The target is a nucleotidyltransferase substrate binding protein (TIGR01987 family) from Gammaproteobacteria.

Target sequence: MKAETHDAMSYFSKALLRFAEALAEDESNPLAIDGSIQRFEFCFELGWKLLKKMLLDIEGIDALSPKKCLQFAFQLEWIEDEQAWLSMLNDRNLISHTYREEYAREIYSHLPLHLKSMQRLQERLMVIIQGA

Starting nanobody (VHH), numbered sequentially along the chain: EVQLVESGGGLVQAGGSLRLSCAASGFTFIVYTMYWYRQAPGKQRVVVASITPSGFPVYSNSVKGRFTISRDNAKNTVYLQMNSLKPEDTAVYYCARLSDTVSSGYHHWGQGTQVTVSS

In silico complex, binder last:
Amino acid sequence: MKAETHDAMSYFSKALLRFAEALAEDESNPLAIDGSIQRFEFCFELGWKLLKKMLLDIEGIDALSPKKCLQFAFQLEWIEDEQAWLSMLNDRNLISHTYREEYAREIYSHLPLHLKSMQRLQERLMVIIQGA
Amino acid sequence: EVQLVESGGGLVQAGGSLRLSCAASGFTFIVYTMYWYRQAPGKQRVVVASITPSGFPVYSNSVKGRFTISRDNAKNTVYLQMNSLKPEDTAVYYCARLSDTVSSGYHHWGQGTQVTVSS
Repeated sequence: MKAETHDAMSYFSKALLRFAEALAEDESNPLAIDGSIQRFEFCFELGWKLLKKMLLDIEGIDALSPKKCLQFAFQLEWIEDEQAWLSMLNDRNLISHTYREEYAREIYSHLPLHLKSMQRLQERLMVIIQGA
Repeated sequence: EVQLVESGGGLVQAGGSLRLSCAASGFTFIVYTMYWYRQAPGKQRVVVASITPSGFPVYSNSVKGRFTISRDNAKNTVYLQMNSLKPEDTAVYYCARLSDTVSSGYHHWGQGTQVTVSS
């Protein structure tokens, strides 16, 4: 296993821990909502880049976008719930395209389920790394 | 209803060890990532470690190498083995699980167990 892939897995795992910590903050604090959304964006970025590295290293697949990474990961059964991940991609795109307070609270309400989906990916990828 | 009950805290000298336990009930324990948090006096609650259903642990940098999180799915229990304790580890330690709803926060918390490390 390449050192770059091992590092990427470690960065993803630590980011997920900090994401969980952000979600423990009281939502009446406006900084907690923005902070949690920033943690989500960061975890999503690390997650798809980790998938990109593993797709190339293990399968020889050069996926050039987050959506392509997710599509290949689903075909390989690295992701079991494609719709959960497409929902994450949609939320990430909404944040980048238009960010308003009403959209922020809606996206914030999705974040616990997004974290759960990312943790399922974390577990699956660790099994793949250890078996490779 | 979700219940998380921490135990095993106490007073210990620096360099010592403690093992915390968290007994979980009211939910399907084996499918949830479990967390340990701590709250020092006057500070916010911060994450210490997590452990996934299959047993994959992640640690904050402040405890990595000194603390070990583990779980026993047959007993619905999560543990935190704390070695090489320092005075800065003094805190109330909380067991946590992520909430499935957004009603008043995103974690279910236990009542906490006090750990005090004397110099």

All structures and outcomes here are computed predictions, and no binding was measured.

Trial of Pro53Thr. Predicted outcome: about the same affinity. In the binder's CDR2, Pro53 only grazes target Glu123, whereas threonine hydrogen bonds to it through both backbone and side chain. Binder Tyr37 meanwhile loses its hydrogen bond to the backbone of target Glu21, which may offset the gain. The starting design remains the current lead.

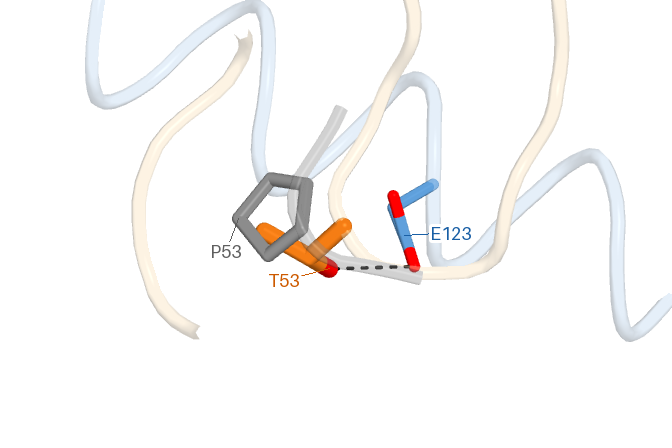
Pro53Thr beside target Glu123, with the old side chain in gray, the new one in orange and the target in blue. These views use one predicted model apiece and draw its polar contacts as dashes; the discussion ignores those that don't recur across predictions.

In this binder, Ile30Ser+Leu98Ile is predicted to boost binding. Position 30 in CDR1 has no lasting contact with the target before or after. In CDR3, Leu98 lies against target Pro112 and Leu115, and isoleucine keeps the Leu115 contact. The contacts do not explain the gain, and this trial cannot assign it to either substitution. Both are carried forward.

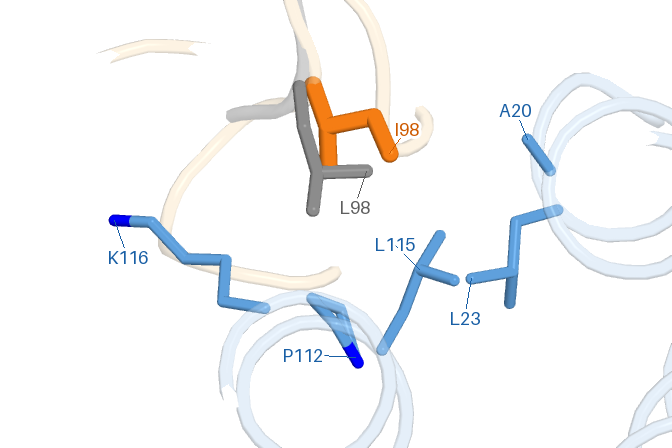
Leu98Ile among target Ala20, Leu23, Pro112, Leu115 and Lys116.

Introducing Tyr106Phe greatly raises the binder's predicted affinity. Tyr106 in CDR3 rests on target Leu23 and Tyr108 and hydrogen bonds to Glu27 and Tyr108. Phenylalanine gives up those hydrogen bonds, keeps the packing and also meets target Pro112. Without its hydroxyl, the ring may settle more comfortably into this largely nonpolar patch. The variant becomes the current lead.

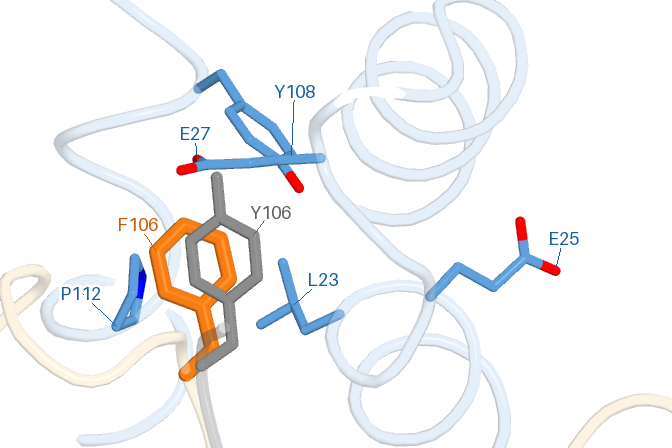
Tyr106Phe with target Leu23, Glu25, Glu27, Tyr108 and Pro112.

Trial of Val58Ile. Predicted outcome: a large loss of affinity. Val58 in CDR2 fits against Ser13, Lys14 and Leu17 on a target helix. With isoleucine, the binder cannot be placed reliably on the target. The side chain grows by only a methylene group, which suggests that there is little spare room against the helix. Val58 stays.

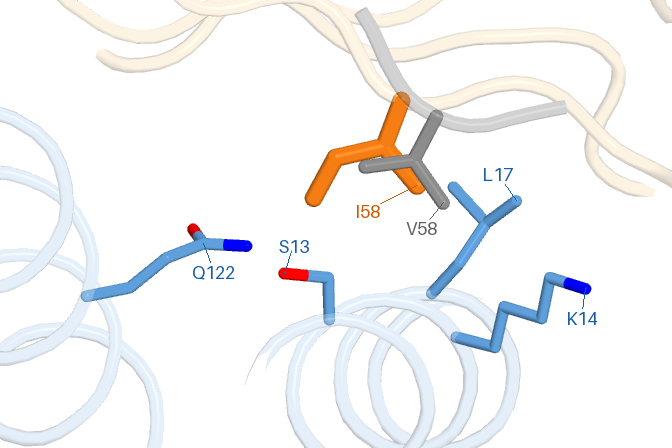
Val58Ile with target Ser13, Lys14, Leu17 and Gln122.

In the current lead, Asp100Ser sharply reduces predicted binding. Asp100 in CDR3 forms a salt bridge with target Lys116, and the serine variant yields no dependable model of the complex. A neutral hydroxyl cannot replace a charge pair, so the missing carboxylate is a plausible cause, although an effect on the loop's shape is also possible. Asp100 is retained.

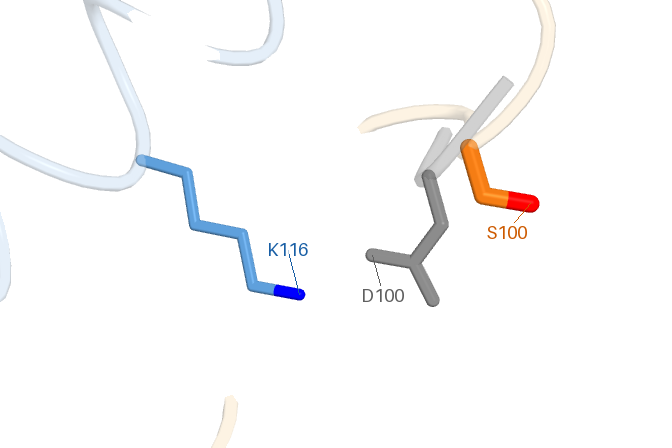
Asp100Ser near target Lys116, with the variant superimposed on the earlier design's pose.

Introducing Thr33Val greatly lowers the computed affinity. Thr33 in CDR1 sits against target Gln119, and with valine the binder's placement becomes uncertain. The side chains are close in size and shape, so the hydroxyl probably matters: it can hydrogen bond to the glutamine, as Thr33 does in the starting design. The substitution is dropped.

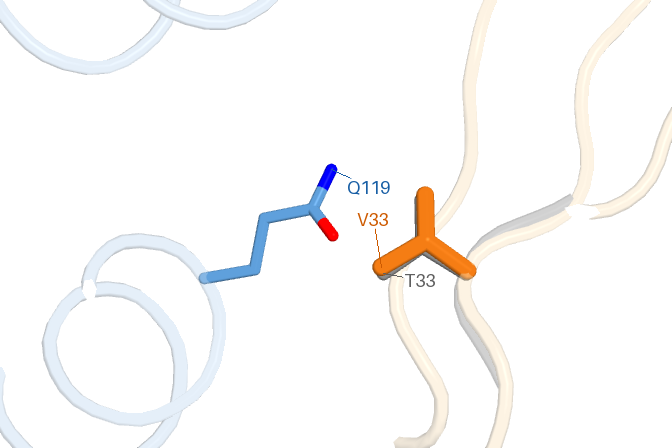
Thr33Val near target Gln119, with the variant superimposed on the earlier design's pose.

Trial of Phe106Ile. Predicted outcome: loss of affinity. Isoleucine preserves this CDR3 position's contacts with target Leu23 and Pro112 but no longer reaches Tyr108. New packing of binder Thr52 on target Glu123 and binder Ile98 on target Ala20 does not compensate. The patch seems to need the reach and flat face of a ring as well as nonpolar character. Phe106 stays.

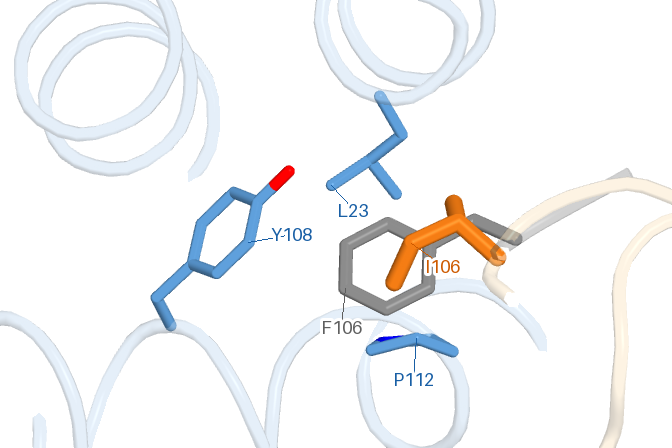
Phe106Ile with target Leu23, Tyr108 and Pro112.

In this binder, Ile98Pro+Phe106Pro is expected to reduce binding severely. In the current lead, Ile98 touches target Pro112 and Leu115, while Phe106 covers target Leu23, Tyr108 and Pro112. The variant has no trustworthy bound arrangement. Proline restricts the backbone and removes its amide hydrogen, so the pair may distort CDR3 as well as strip away packing surface. Their effects cannot be separated, and neither is kept.

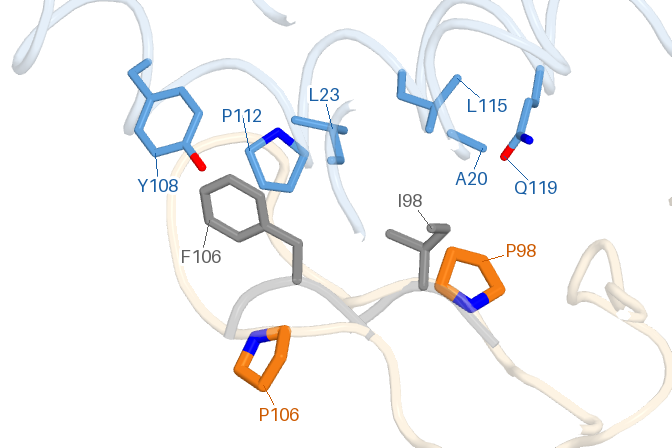
Ile98Pro+Phe106Pro superimposed on the earlier design's pose, with target Ala20, Leu23, Tyr108, Pro112, Leu115 and Gln119.

Introducing Ile98Thr lowers the modelled affinity by a wide margin. The binder shifts on the target, so that position 98 leaves target Pro112 and Leu115 and only brushes Asn90 and Asn93. Binder His107 also comes away from target Leu23. Threonine is branched like isoleucine but smaller and polar, which probably suits the original hydrophobic site poorly. Ile98 is retained.

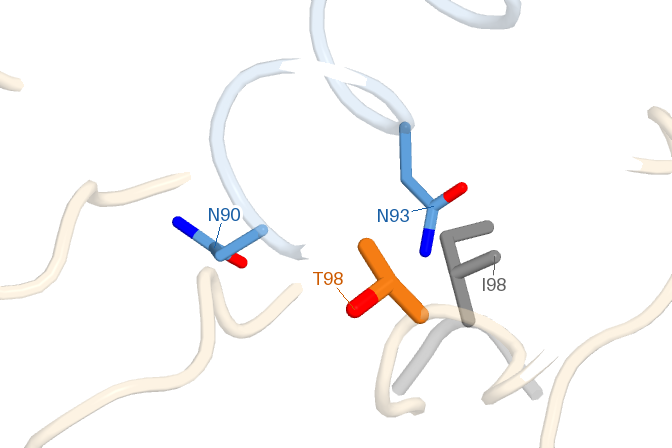
Ile98Thr near target Asn90 and Asn93, with the old binder superimposed on the new pose.

Trial of Val31Asp. Predicted outcome: gain of affinity. Neither valine nor aspartate at this CDR1 position keeps a steady hold on the target, so the contacts offer no explanation. An indirect effect on loop shape or overall charge is conceivable. Asp31 joins the current lead.

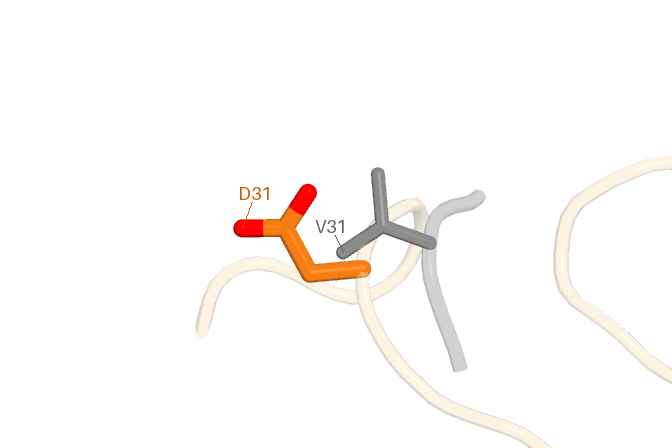
Val31Asp, with no target residue near enough to be drawn.

In the current lead, Ser54Arg leaves predicted binding essentially unaltered. Ser54 in CDR2 hydrogen bonds to target Glu123 through backbone and side chain. Arginine keeps the backbone bond and the packing, but forms no salt bridge despite its charge. Binder Phe56 trades target Gln122 for Val127, and binder Ile98 trades target Pro112 for Ala20. The serine hydroxyl appears dispensable, but the substitution is not carried forward.

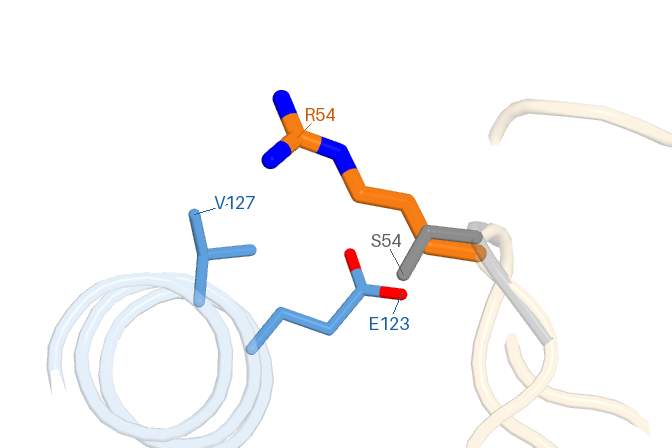
Ser54Arg with target Glu123 and Val127.

Introducing Phe56Leu keeps the expected affinity about where it is. Phe56 in CDR2 lies across target Ser13, Gln122 and Met126, and leucine still reaches Gln122 and Met126. Packing against target Glu123 passes from binder Pro53 to Thr52. A sizeable hydrophobic side chain seems sufficient here, with or without a ring. The current lead keeps Phe56.

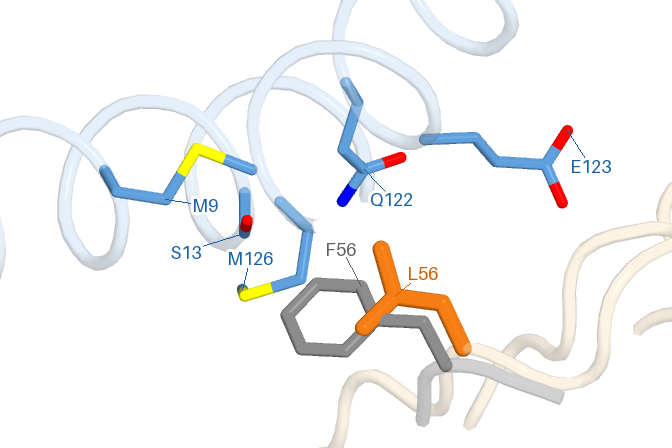
Phe56Leu with target Met9, Ser13, Gln122, Glu123 and Met126.

Trial of Thr33Leu. Predicted outcome: a large loss of affinity. Like threonine, leucine touches target Gln119, but binder Phe56 loses contact with target Gln122 and binder Ile98 with target Pro112. The extra bulk may push nearby surfaces apart. Since the smaller valine also fares badly, the absent hydroxyl is a likely shared cause. Thr33 stays.

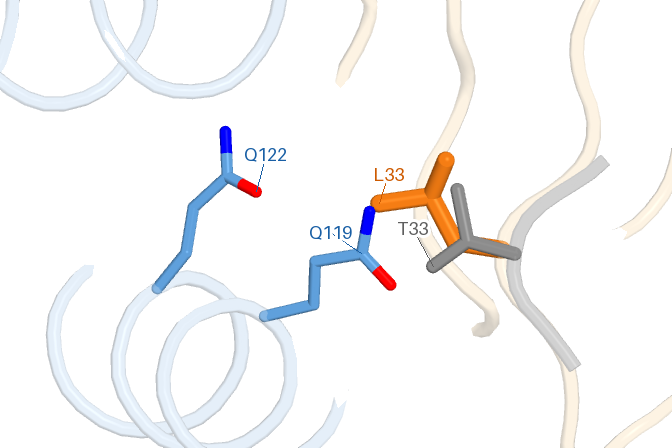
Thr33Leu with target Gln119 and Gln122.

In this binder, Ser103Arg boosts computed binding. Ser103 in CDR3 has no persistent target contact, and arginine only skims target Glu27. Packing appears between binder Thr52 and target Glu123, binder Ile98 and target Ala20, and binder Val102 and target Glu27. Binder Tyr35, Pro53 and Val58 lose contacts with target Leu17, Glu123 and Lys14, respectively. A positive charge may suit the target's acidic loop of Glu25, Asp26 and Glu27, although no salt bridge is seen. The variant becomes the current lead.

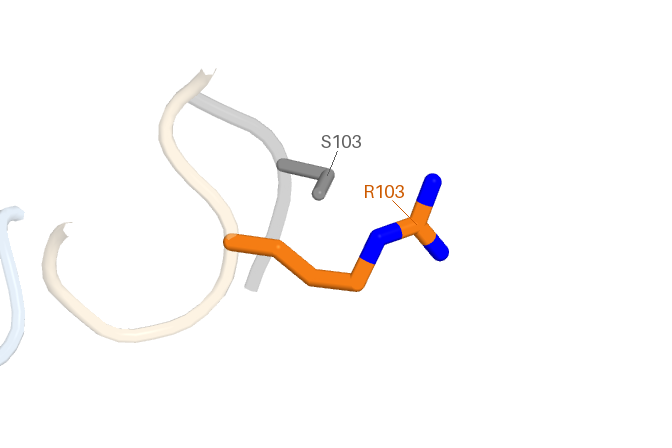
Ser103Arg, with the old binder superimposed on the new pose and no target residue near enough to be drawn.

Introducing Gly105Asp greatly lowers predicted affinity. The backbone of Gly105 in CDR3 hydrogen bonds to target Glu27, whereas aspartate makes no stable contact. Binder Val102 and Ser104 also let go of Glu27, and binder Phe106 loses its backbone hydrogen bond with target Leu23. Val102 moves onto target Ser109 and Leu113, and binder Asp100 regains the salt bridge to target Lys116 that the current lead lacks. Charge repulsion or the loss of glycine's flexibility could explain the rearrangement. Gly105 is retained.

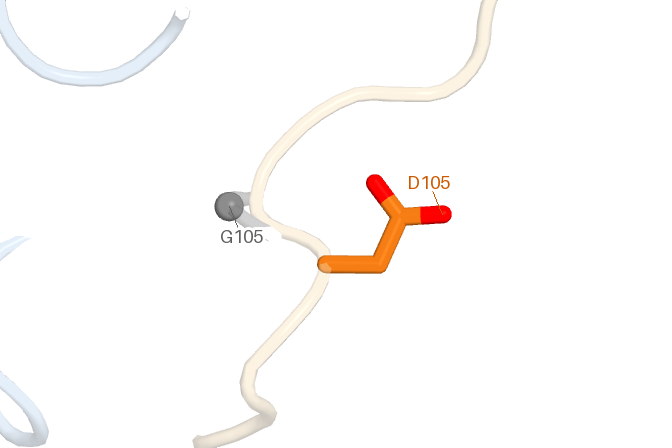
Gly105Asp, with the old binder superimposed on the new pose and no target residue near enough to be drawn.

Trial of Ser104Ile+Phe106Asp. Predicted outcome: a large loss of affinity. At position 104 in CDR3, a backbone hydrogen bond to target Glu27 gives way to simple packing, and binder Gly105 loses its bond to the same residue. Asp106 keeps none of phenylalanine's contacts with target Leu23, Tyr108 and Pro112, though binder Asp100 again pairs with target Lys116. A carboxylate is probably a poor match for the nonpolar patch, but either substitution could contribute. Both are dropped.

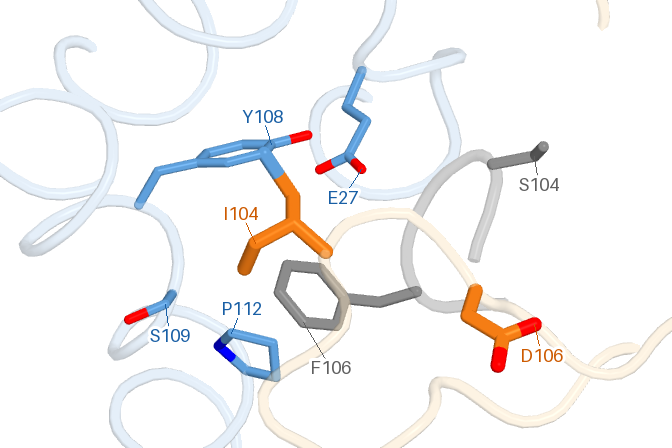
Ser104Ile+Phe106Asp with target Glu27, Tyr108, Ser109 and Pro112, the old binder superimposed on the new pose.

In the current lead, Ile98Leu is predicted to reduce binding. Ile98 spans target Ala20 and Pro112, while leucine contacts Pro112 and Leu115, and the salt bridge from binder Asp100 to target Lys116 returns. Among these hydrophobic side chains, branching close to the backbone may give the better fit. This reversal suggests that Leu98Ile contributes to the earlier gain of Ile30Ser+Leu98Ile, although the background now differs. Ile98 stays.

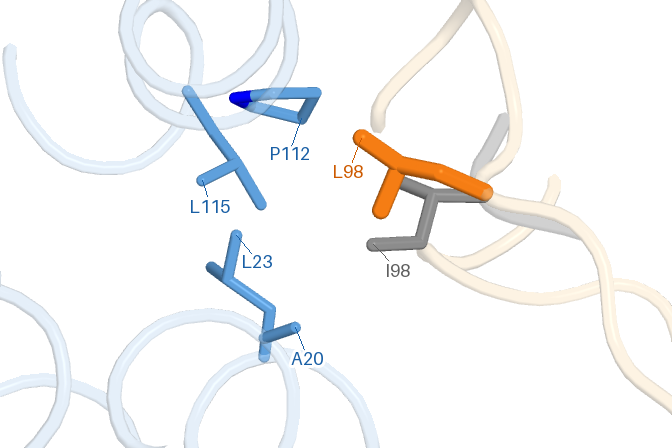
Ile98Leu with target Ala20, Leu23, Pro112 and Leu115.

Introducing Thr33Ser+Phe106Ile sharply lowers the modelled affinity. Ser33 keeps the hydrogen bond to target Gln119 but loses threonine's packing, and Ile106 no longer holds target Leu23, Tyr108 or Pro112. Binder Val102, Ser104 and Gly105 all release target Glu27. New contacts from binder Asp100, Val102 and His107 to target Lys116, Ser109 and the Leu23 backbone, respectively, do not make up for this. Phe106Ile alone costs less in an earlier lead, so Thr33Ser may add to the loss, but it is not tested separately. Neither is kept.

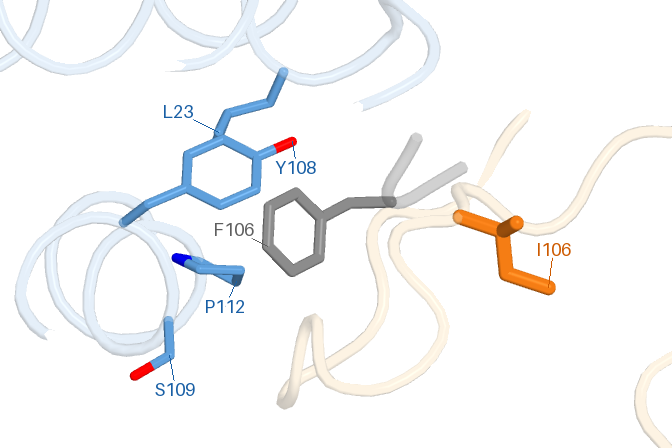
Phe106Ile with target Leu23, Tyr108, Ser109 and Pro112.

The best design of the series carries Ile30Ser+Val31Asp+Leu98Ile+Ser103Arg+Tyr106Phe. It is predicted to bind far better than the starting design, and its interface is modelled with confidence.

Final sequence: EVQLVESGGGLVQAGGSLRLSCAASGFTFSDYTMYWYRQAPGKQRVVVASITPSGFPVYSNSVKGRFTISRDNAKNTVYLQMNSLKPEDTAVYYCARISDTVRSGFHHWGQGTQVTVSS

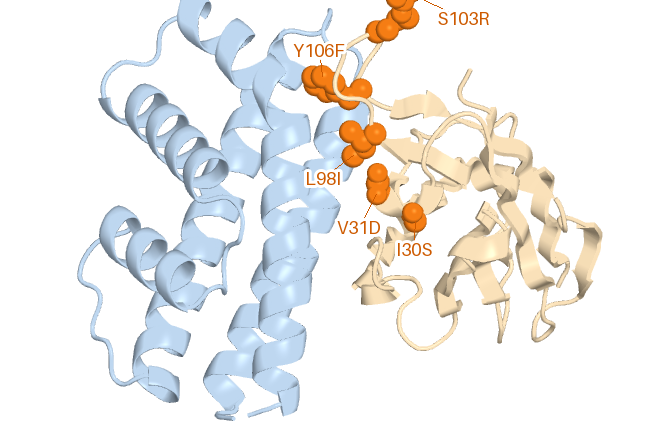
The whole final complex, with the target in pale blue, the binder in pale orange and the side chains that differ from the start as orange spheres.

Against this target, the predictions favor a CDR3 with well-fitted hydrophobic side chains: phenylalanine at 106 against target Leu23, Tyr108 and Pro112, and isoleucine at 98 against target Ala20 and Pro112. Between them, the backbone of binder Ser104 and Gly105 hydrogen bonds to target Glu27, with glycine preferred at 105 and arginine at 103. Aspartate is favored at binder position 100, even though its salt bridge is absent from the final model, and at 31, for reasons the contacts do not reveal.

Elsewhere, the models favor threonine at 33, which offers target Gln119 both a hydroxyl and packing surface, and a compact valine at 58 against target Ser13 and Leu17. Binder Thr52 and Ser54 hydrogen bond to target Glu123, and this part of CDR2 is more tolerant, accepting threonine at 53, arginine at 54 or leucine at 56. Binder Tyr35, Tyr37, Val47, His107 and Trp109 line the target helix from Leu17 to Ala24, but no alternatives are tested there.

The predictions argue against purely aliphatic side chains at binder position 33, extra bulk at 58, a small polar residue at 98, aspartate at 105 beside the target's acidic loop, and either adding a hydroxyl to the ring at 106 or removing the ring. Paired prolines at 98 and 106 are also disfavored, as is aspartate at 106 combined with isoleucine at 104.